Researcher: The site offers exposed strand backbone, with greasy side chains lying close to charged ones. How does a binder satisfy both kinds of chemistry on so mixed a surface?

Modeller: It has to replace the hydrogen bonds that water supplies and cover the nonpolar patches without stranding a charge. The target is a bacterial gamma-butyrobetaine hydroxylase-like N-terminal domain-containing protein, and the binder is a nanobody. Every structure and binding change we discuss is a computational prediction, not an observation.

Researcher: The target sequence is: MQQVYWPTELRLSADKRTLAVAFDDGARYSLDAEYLRVMSPSAEVKGHAPDQKKTVAGKKSVMILAVDPVGNYAVRLQFDDMHDTGLYTWDLLRDLGARRDRHWGEYLEELAAKGLSR

The starting nanobody, our first template, is: QVQLVESGGGPVEAGGSLRLSCAASGRTSSRYVYAWFRQAPGKEREFLSVLRPSRGRTSIADSVKGRFTMSRDPAKITVYLQMNGLKPEDTAVYYCAAAKNERPYVLILESRFSDWGQGTQVTVSS

Numbering is sequential along each chain, with no antibody scheme. For the first step, do the CDR3 mutations Pro104Asn, Tyr105Ile, Val106Leu and Leu109Tyr damage binding?

Modeller: They do; predicted binding suffers badly. In the template, the binder's Tyr105 lies against the target's Pro7, Thr8, Leu10 and Trp90, and Val106 makes backbone hydrogen bonds with the target's Thr8 and Leu10. The binder's Leu109 covers the target's Leu12 and Val67, while Pro104 only grazes the surface. The variant cannot be placed reliably. Losing an aromatic ring and a proline's rigidity might unsettle the loop, but no single mutation can be blamed.

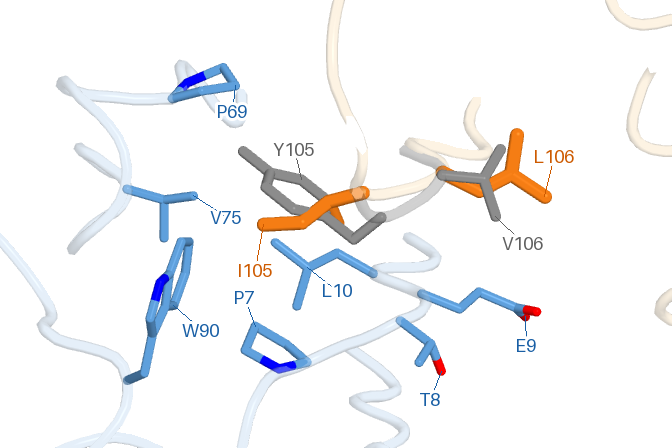
Tyr105Ile and Val106Leu near the target's Pro7, Thr8, Leu10 and Trp90, with old side chains gray, new ones orange and target residues blue. Each close-up shows one of several predicted models, with close polar atoms joined by dashes; the description keeps to bonds found in a majority of the models.

Researcher: In which direction do Arg52His in CDR2, with Leu107Tyr and Ile108Asp in CDR3, shift affinity?

Modeller: Downward; predicted affinity drops steeply, and no dependable pose emerges. The binder's Arg52 only brushes the target's Thr8, but Leu107 nestles against the target's Leu10, Val67 and Pro69. Ile108 rests on the target's Glu9 and Arg11 and pairs its backbone with Leu10 and Leu12. Tyrosine may be too bulky, and aspartate trades a nonpolar contact for a charge near Glu9. The template stays.

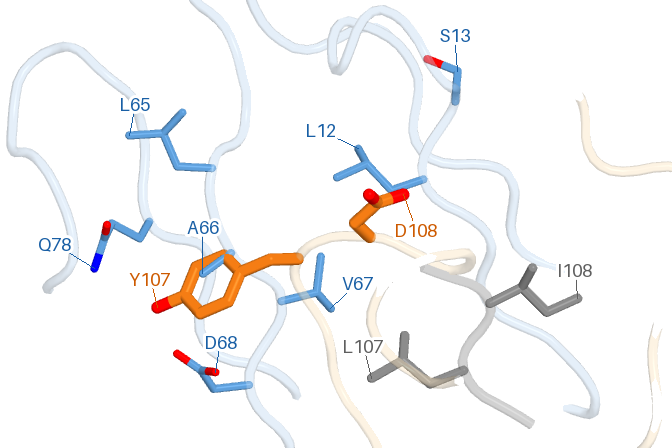
Leu107Tyr and Ile108Asp laid onto the earlier pose, near the target's Leu12, Ala66, Val67 and Asp68.

Researcher: True or false: Ser30Asp in CDR1 would cost the binder some binding.

Modeller: False; predicted binding is about the same. Neither serine nor aspartate makes a lasting contact with the target, so the added charge presumably has little to act on. The mutation is not adopted at this step.

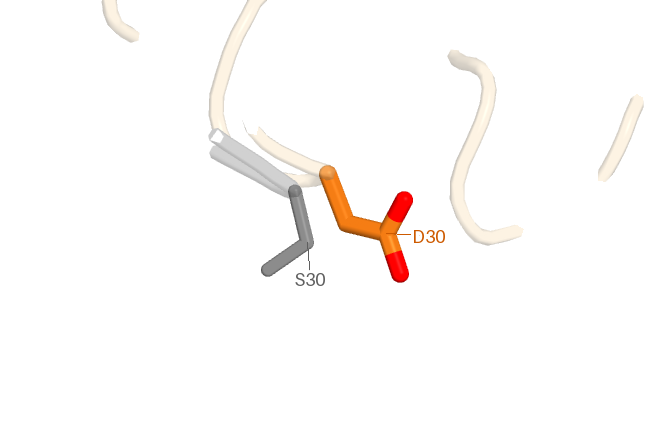
Ser30Asp, with no target residue close enough to be drawn.

Researcher: Should Ser59Asp in CDR2, combined with Tyr105Trp, Leu107Thr and Ile108Tyr, be avoided?

Modeller: Yes, predicted binding drops sharply. The binder's Ser59 hydrogen bonds to the target's Glu9, where an aspartate would probably be repelled. The other mutations enlarge the side chains at 105 and 108 and make 107 smaller and more polar, all along the stretch that hugs the target's Leu10. With no trustworthy pose for the variant, these remain possible reasons.

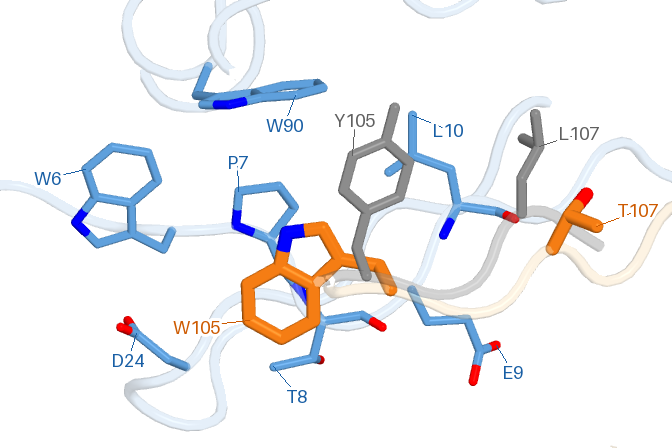
Tyr105Trp and Leu107Thr laid onto the earlier pose, near the target's Pro7, Thr8, Leu10 and Trp90.

Researcher: Is binding lower or higher after Arg112Lys in CDR3?

Modeller: Neither; it is predicted to be essentially the same. The binder's Arg112 forms a salt bridge with the target's Asp68, hydrogen bonds to the Val67 backbone and touches Pro69. Lysine keeps only the salt bridge here, which suggests that the positive charge matters most. The template keeps arginine.

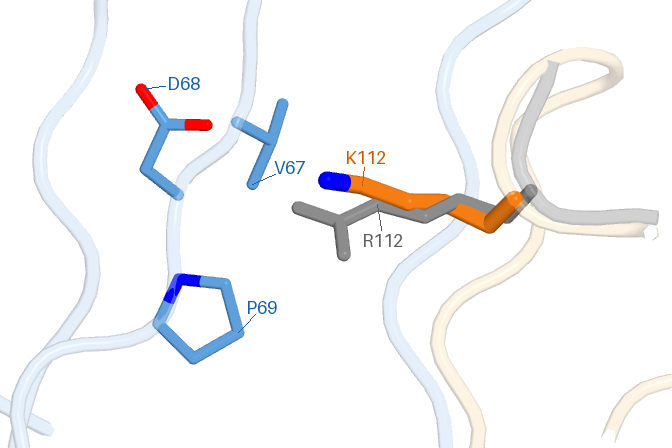
Arg112Lys beside the target's Val67, Asp68 and Pro69.

Researcher: Is the variant with Arg57Tyr in CDR2, Tyr105His and Val106Glu an improvement or a regression?

Modeller: A large predicted regression, with no reliable placement on the target. The binder's Arg57 has just a glancing contact with the target's Thr8. Histidine at 105 offers a smaller, more polar ring to the patch around the target's Trp90, and glutamate at 106 brings a like charge to where valine leans on the target's Glu9. Either could contribute.

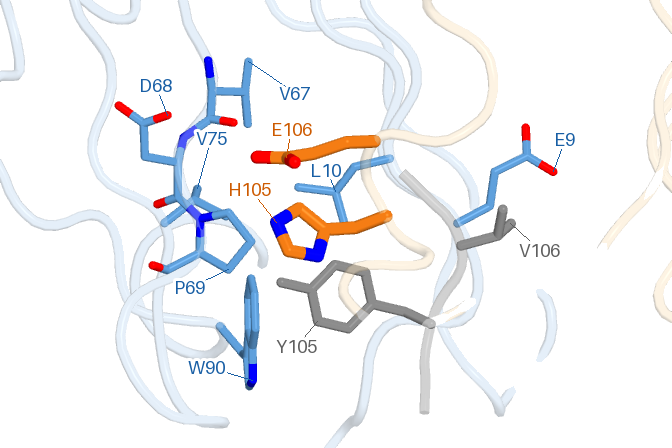
Tyr105His and Val106Glu laid onto the earlier pose, near the target's Glu9, Leu10, Pro69 and Trp90.

Researcher: Does Ala99Gln in CDR3 damage binding?

Modeller: It doesn't; predicted binding improves, and this becomes the template. Neither residue at 99 holds a steady contact with the target, and the binder's Arg103 even loses its hydrogen bond to the target's Asn72. The contacts don't explain the gain, though an effect on loop shape is conceivable.

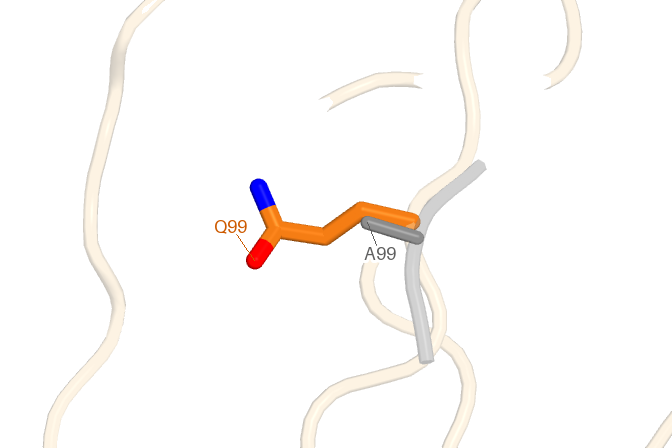
Ala99Gln, with no target residue near enough to be drawn.

Researcher: Which way does affinity move with Ser30Asp, Pro104Arg and Arg112Lys together?

Modeller: Upward; predicted affinity rises, and all three are carried forward. The binder's Pro104 skims the target's Pro7 and Thr8, whereas Arg104 reaches Trp6, and arginine's flat, charged tip generally suits an aromatic ring. Lys112 this time keeps both the Asp68 salt bridge and the Val67 backbone hydrogen bond, while Asp30 stays clear of the target. The other two mutations are each neutral on the earlier template, so Arg104 is a plausible contributor, but it is never tested alone.

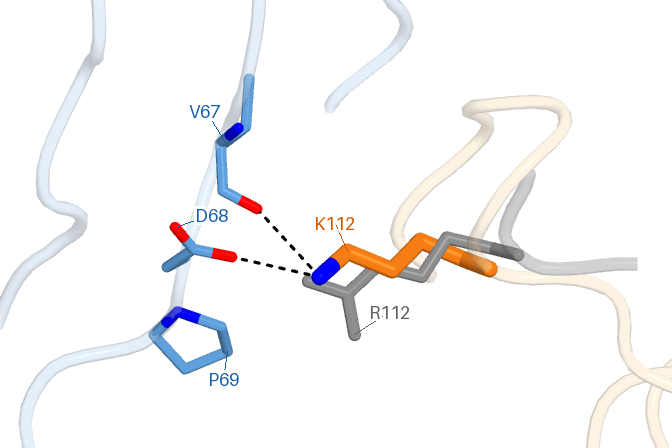
Arg112Lys with the target's Val67, Asp68 and Pro69.

Researcher: True or false: Arg31Asn and Tyr32Thr in CDR1, Gly56Asn in CDR2 and Lys100Tyr in CDR3 would together cost some binding.

Modeller: False; the design is predicted to gain binding, and all four enter the template. None of these positions touches the target consistently, before or after, so the contacts offer no explanation. The set removes two positive charges and could alter how the loops support each other, but that is conjecture.

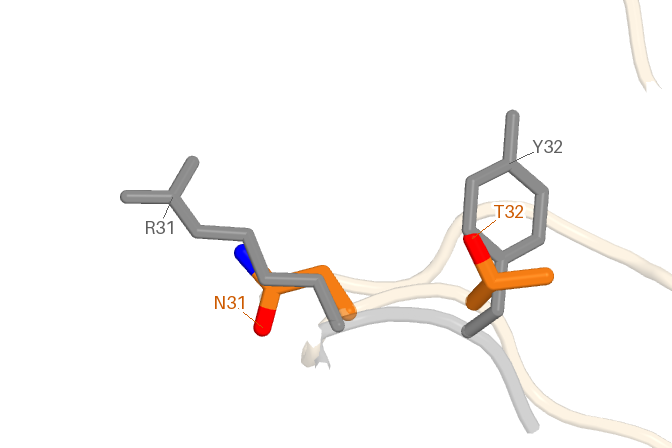
Arg31Asn and Tyr32Thr, with no target residue within drawing range.

Researcher: Should Ile108Val be avoided?

Modeller: Not necessarily; it is predicted to be neutral. Like isoleucine, valine sits against the target's Glu9 and Arg11 and keeps the backbone hydrogen bonds with Leu10 and Leu12. Both branch at the beta carbon, which favors an extended strand, and the extra carbon seems dispensable. Ile108 stays in the template.

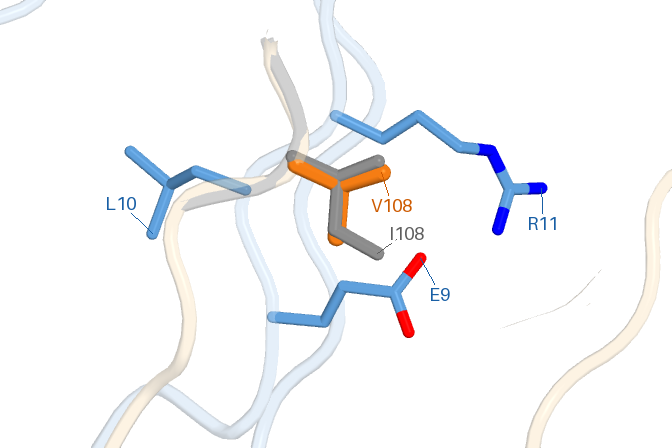
Ile108Val beside the target's Glu9, Leu10 and Arg11.

Researcher: Is binding lower or higher after Arg57Tyr, Tyr105Phe and Val106Phe?

Modeller: Much lower, by prediction. Yet the binder's Tyr57 goes beyond arginine's light touch, lying against the target's Thr8 and hydrogen bonding to Thr8 and Glu9. Phe105 keeps the tyrosine's contacts and adds Pro69, Phe106 keeps the backbone pairing and the Glu9 contact, and Leu107 picks up the target's Val67. These contacts don't account for the loss, so a busier interface need not be a better one.

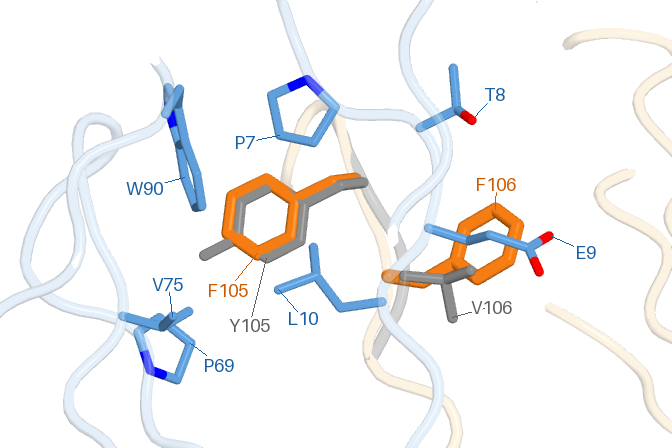
Tyr105Phe and Val106Phe among the target's Pro7, Thr8, Glu9, Leu10, Pro69 and Trp90.

Researcher: Do Ser59Arg, Leu107Ile and Lys112Leu make an improvement or a regression?

Modeller: A severe predicted regression. The binder's Arg59 turns the hydrogen bond with the target's Glu9 into a salt bridge, but also comes close to the target's positive Arg11 and Arg28. Ile107 keeps Pro69 and exchanges Leu10 for Val67, while the binder's Leu109 loses Val67. Leu112 gives up the Asp68 salt bridge and the hydrogen bond to Val67, which it now merely grazes. Repulsion and lost contacts probably outweigh the new charge pair.

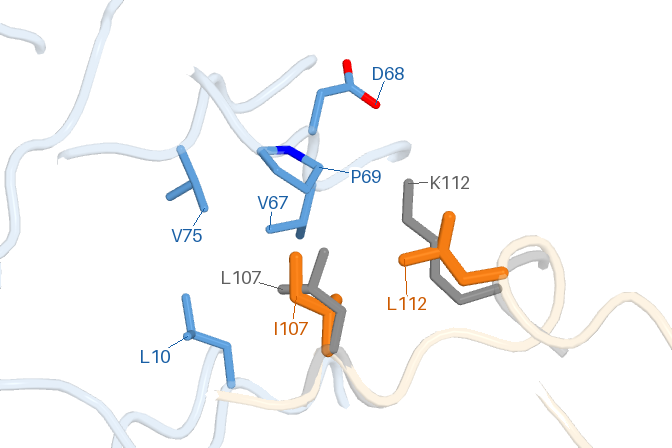
Leu107Ile and Lys112Leu near the target's Leu10, Val67, Asp68 and Pro69.

Researcher: Do Arg104Met, Tyr105Lys and Ile108Met damage binding?

Modeller: They do; predicted binding suffers greatly, and the variant finds no convincing pose. The mutations replace the binder's arginine against the target's Trp6, its ring against Leu10 and Trp90, and its branched side chain over Glu9 and Arg11. A charged lysine in the largely nonpolar site at 105 looks costly, although the flexible methionines may share the blame.

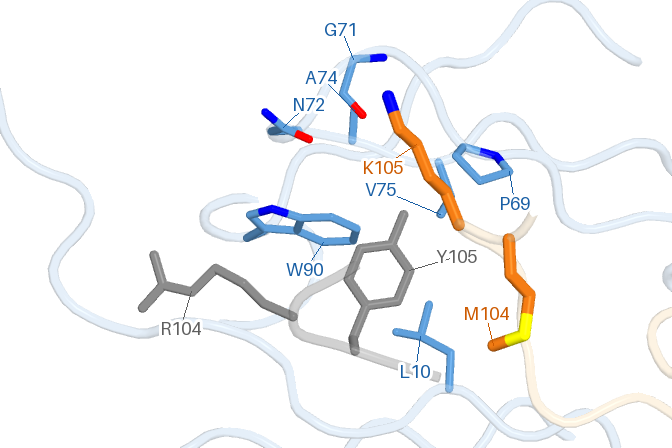
Tyr105Lys and Arg104Met laid onto the earlier pose, near the target's Leu10, Pro69, Asn72 and Trp90.

Researcher: In which direction does Lys112Glu shift affinity?

Modeller: Downward; predicted affinity drops. The binder's lysine engages the target's Asp68 and the Val67 backbone, whereas glutamate makes no stable contact. It can neither pair with an aspartate nor donate a hydrogen bond to a carbonyl. As arginine and lysine perform alike, this single mutation points to a preference for positive charge, and Lys112 stays.

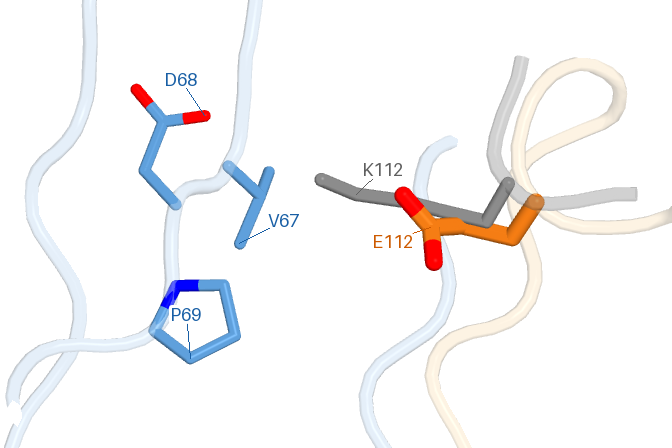
Lys112Glu near the target's Val67, Asp68 and Pro69.

Researcher: True or false: the CDR3 mutations Arg103Thr, Val106Asn and Ile108Leu would cost some binding.

Modeller: True; the predicted loss is large. The binder's Thr103 still meets the target's Pro69, as arginine does. Asn106 keeps its backbone pairing but loses the contact with Glu9, and Leu108 still covers Glu9 and Arg11 but loses the backbone hydrogen bond with Leu12. The pose also shifts. Removing beta branching at both 106 and 108 may loosen the strand, though neither mutation is isolated.

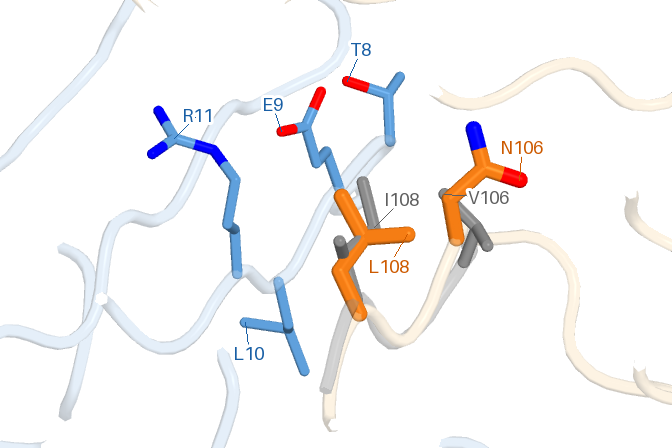
Ile108Leu and Val106Asn along the target's Thr8, Glu9, Leu10 and Arg11.

Researcher: Which design is best overall?

Modeller: The template carrying Ser30Asp, Arg31Asn, Tyr32Thr, Gly56Asn, Ala99Gln, Lys100Tyr, Pro104Arg and Arg112Lys. It is predicted to bind far better than the start, with a confidently modelled interface.

Its sequence is: QVQLVESGGGPVEAGGSLRLSCAASGRTSDNTVYAWFRQAPGKEREFLSVLRPSRNRTSIADSVKGRFTMSRDPAKITVYLQMNGLKPEDTAVYYCAAQYNERRYVLILESKFSDWGQGTQVTVSS

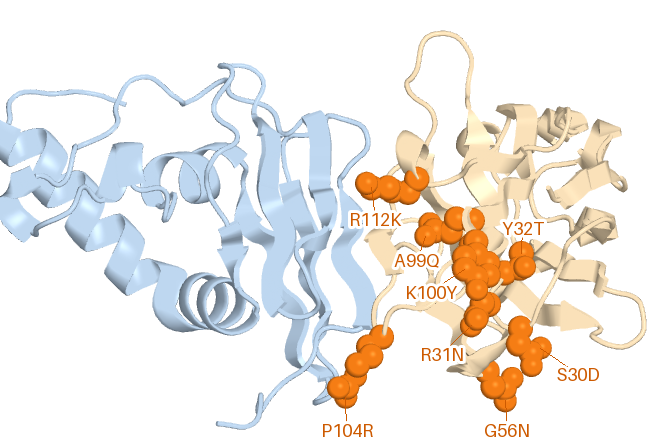
The whole final complex, with the target pale blue, the binder pale orange and side chains that differ from the start as orange spheres.

Researcher: What does this target want from a binder?

Modeller: The predictions favor a CDR3 that pairs as a strand with the target's Thr8, Leu10 and Leu12, through the binder's Val106 and either isoleucine or valine at 108. Around it they favor Tyr105 against the target's Pro7, Leu10 and Trp90, with leucines at 107 and 109 over the patch formed by Leu10, Leu12, Val67 and Pro69. At the edges, they favor lysine or arginine at 112 for the target's Asp68, and a small neutral donor, Ser59, for Glu9. The binder's Arg104 meets Trp6, Arg103 meets Pro69, and the framework's Phe47 meets Arg11.

The predictions argue against an acid at 112 and, less firmly, against a charge at 59. Every variant that alters 105, 106, 107 or 109 fares far worse, so charges or added bulk there look risky, although those mutations always come in groups. The modelled gains come from leaving that core intact and varying the positions around it, including some that make no steady contact with the target.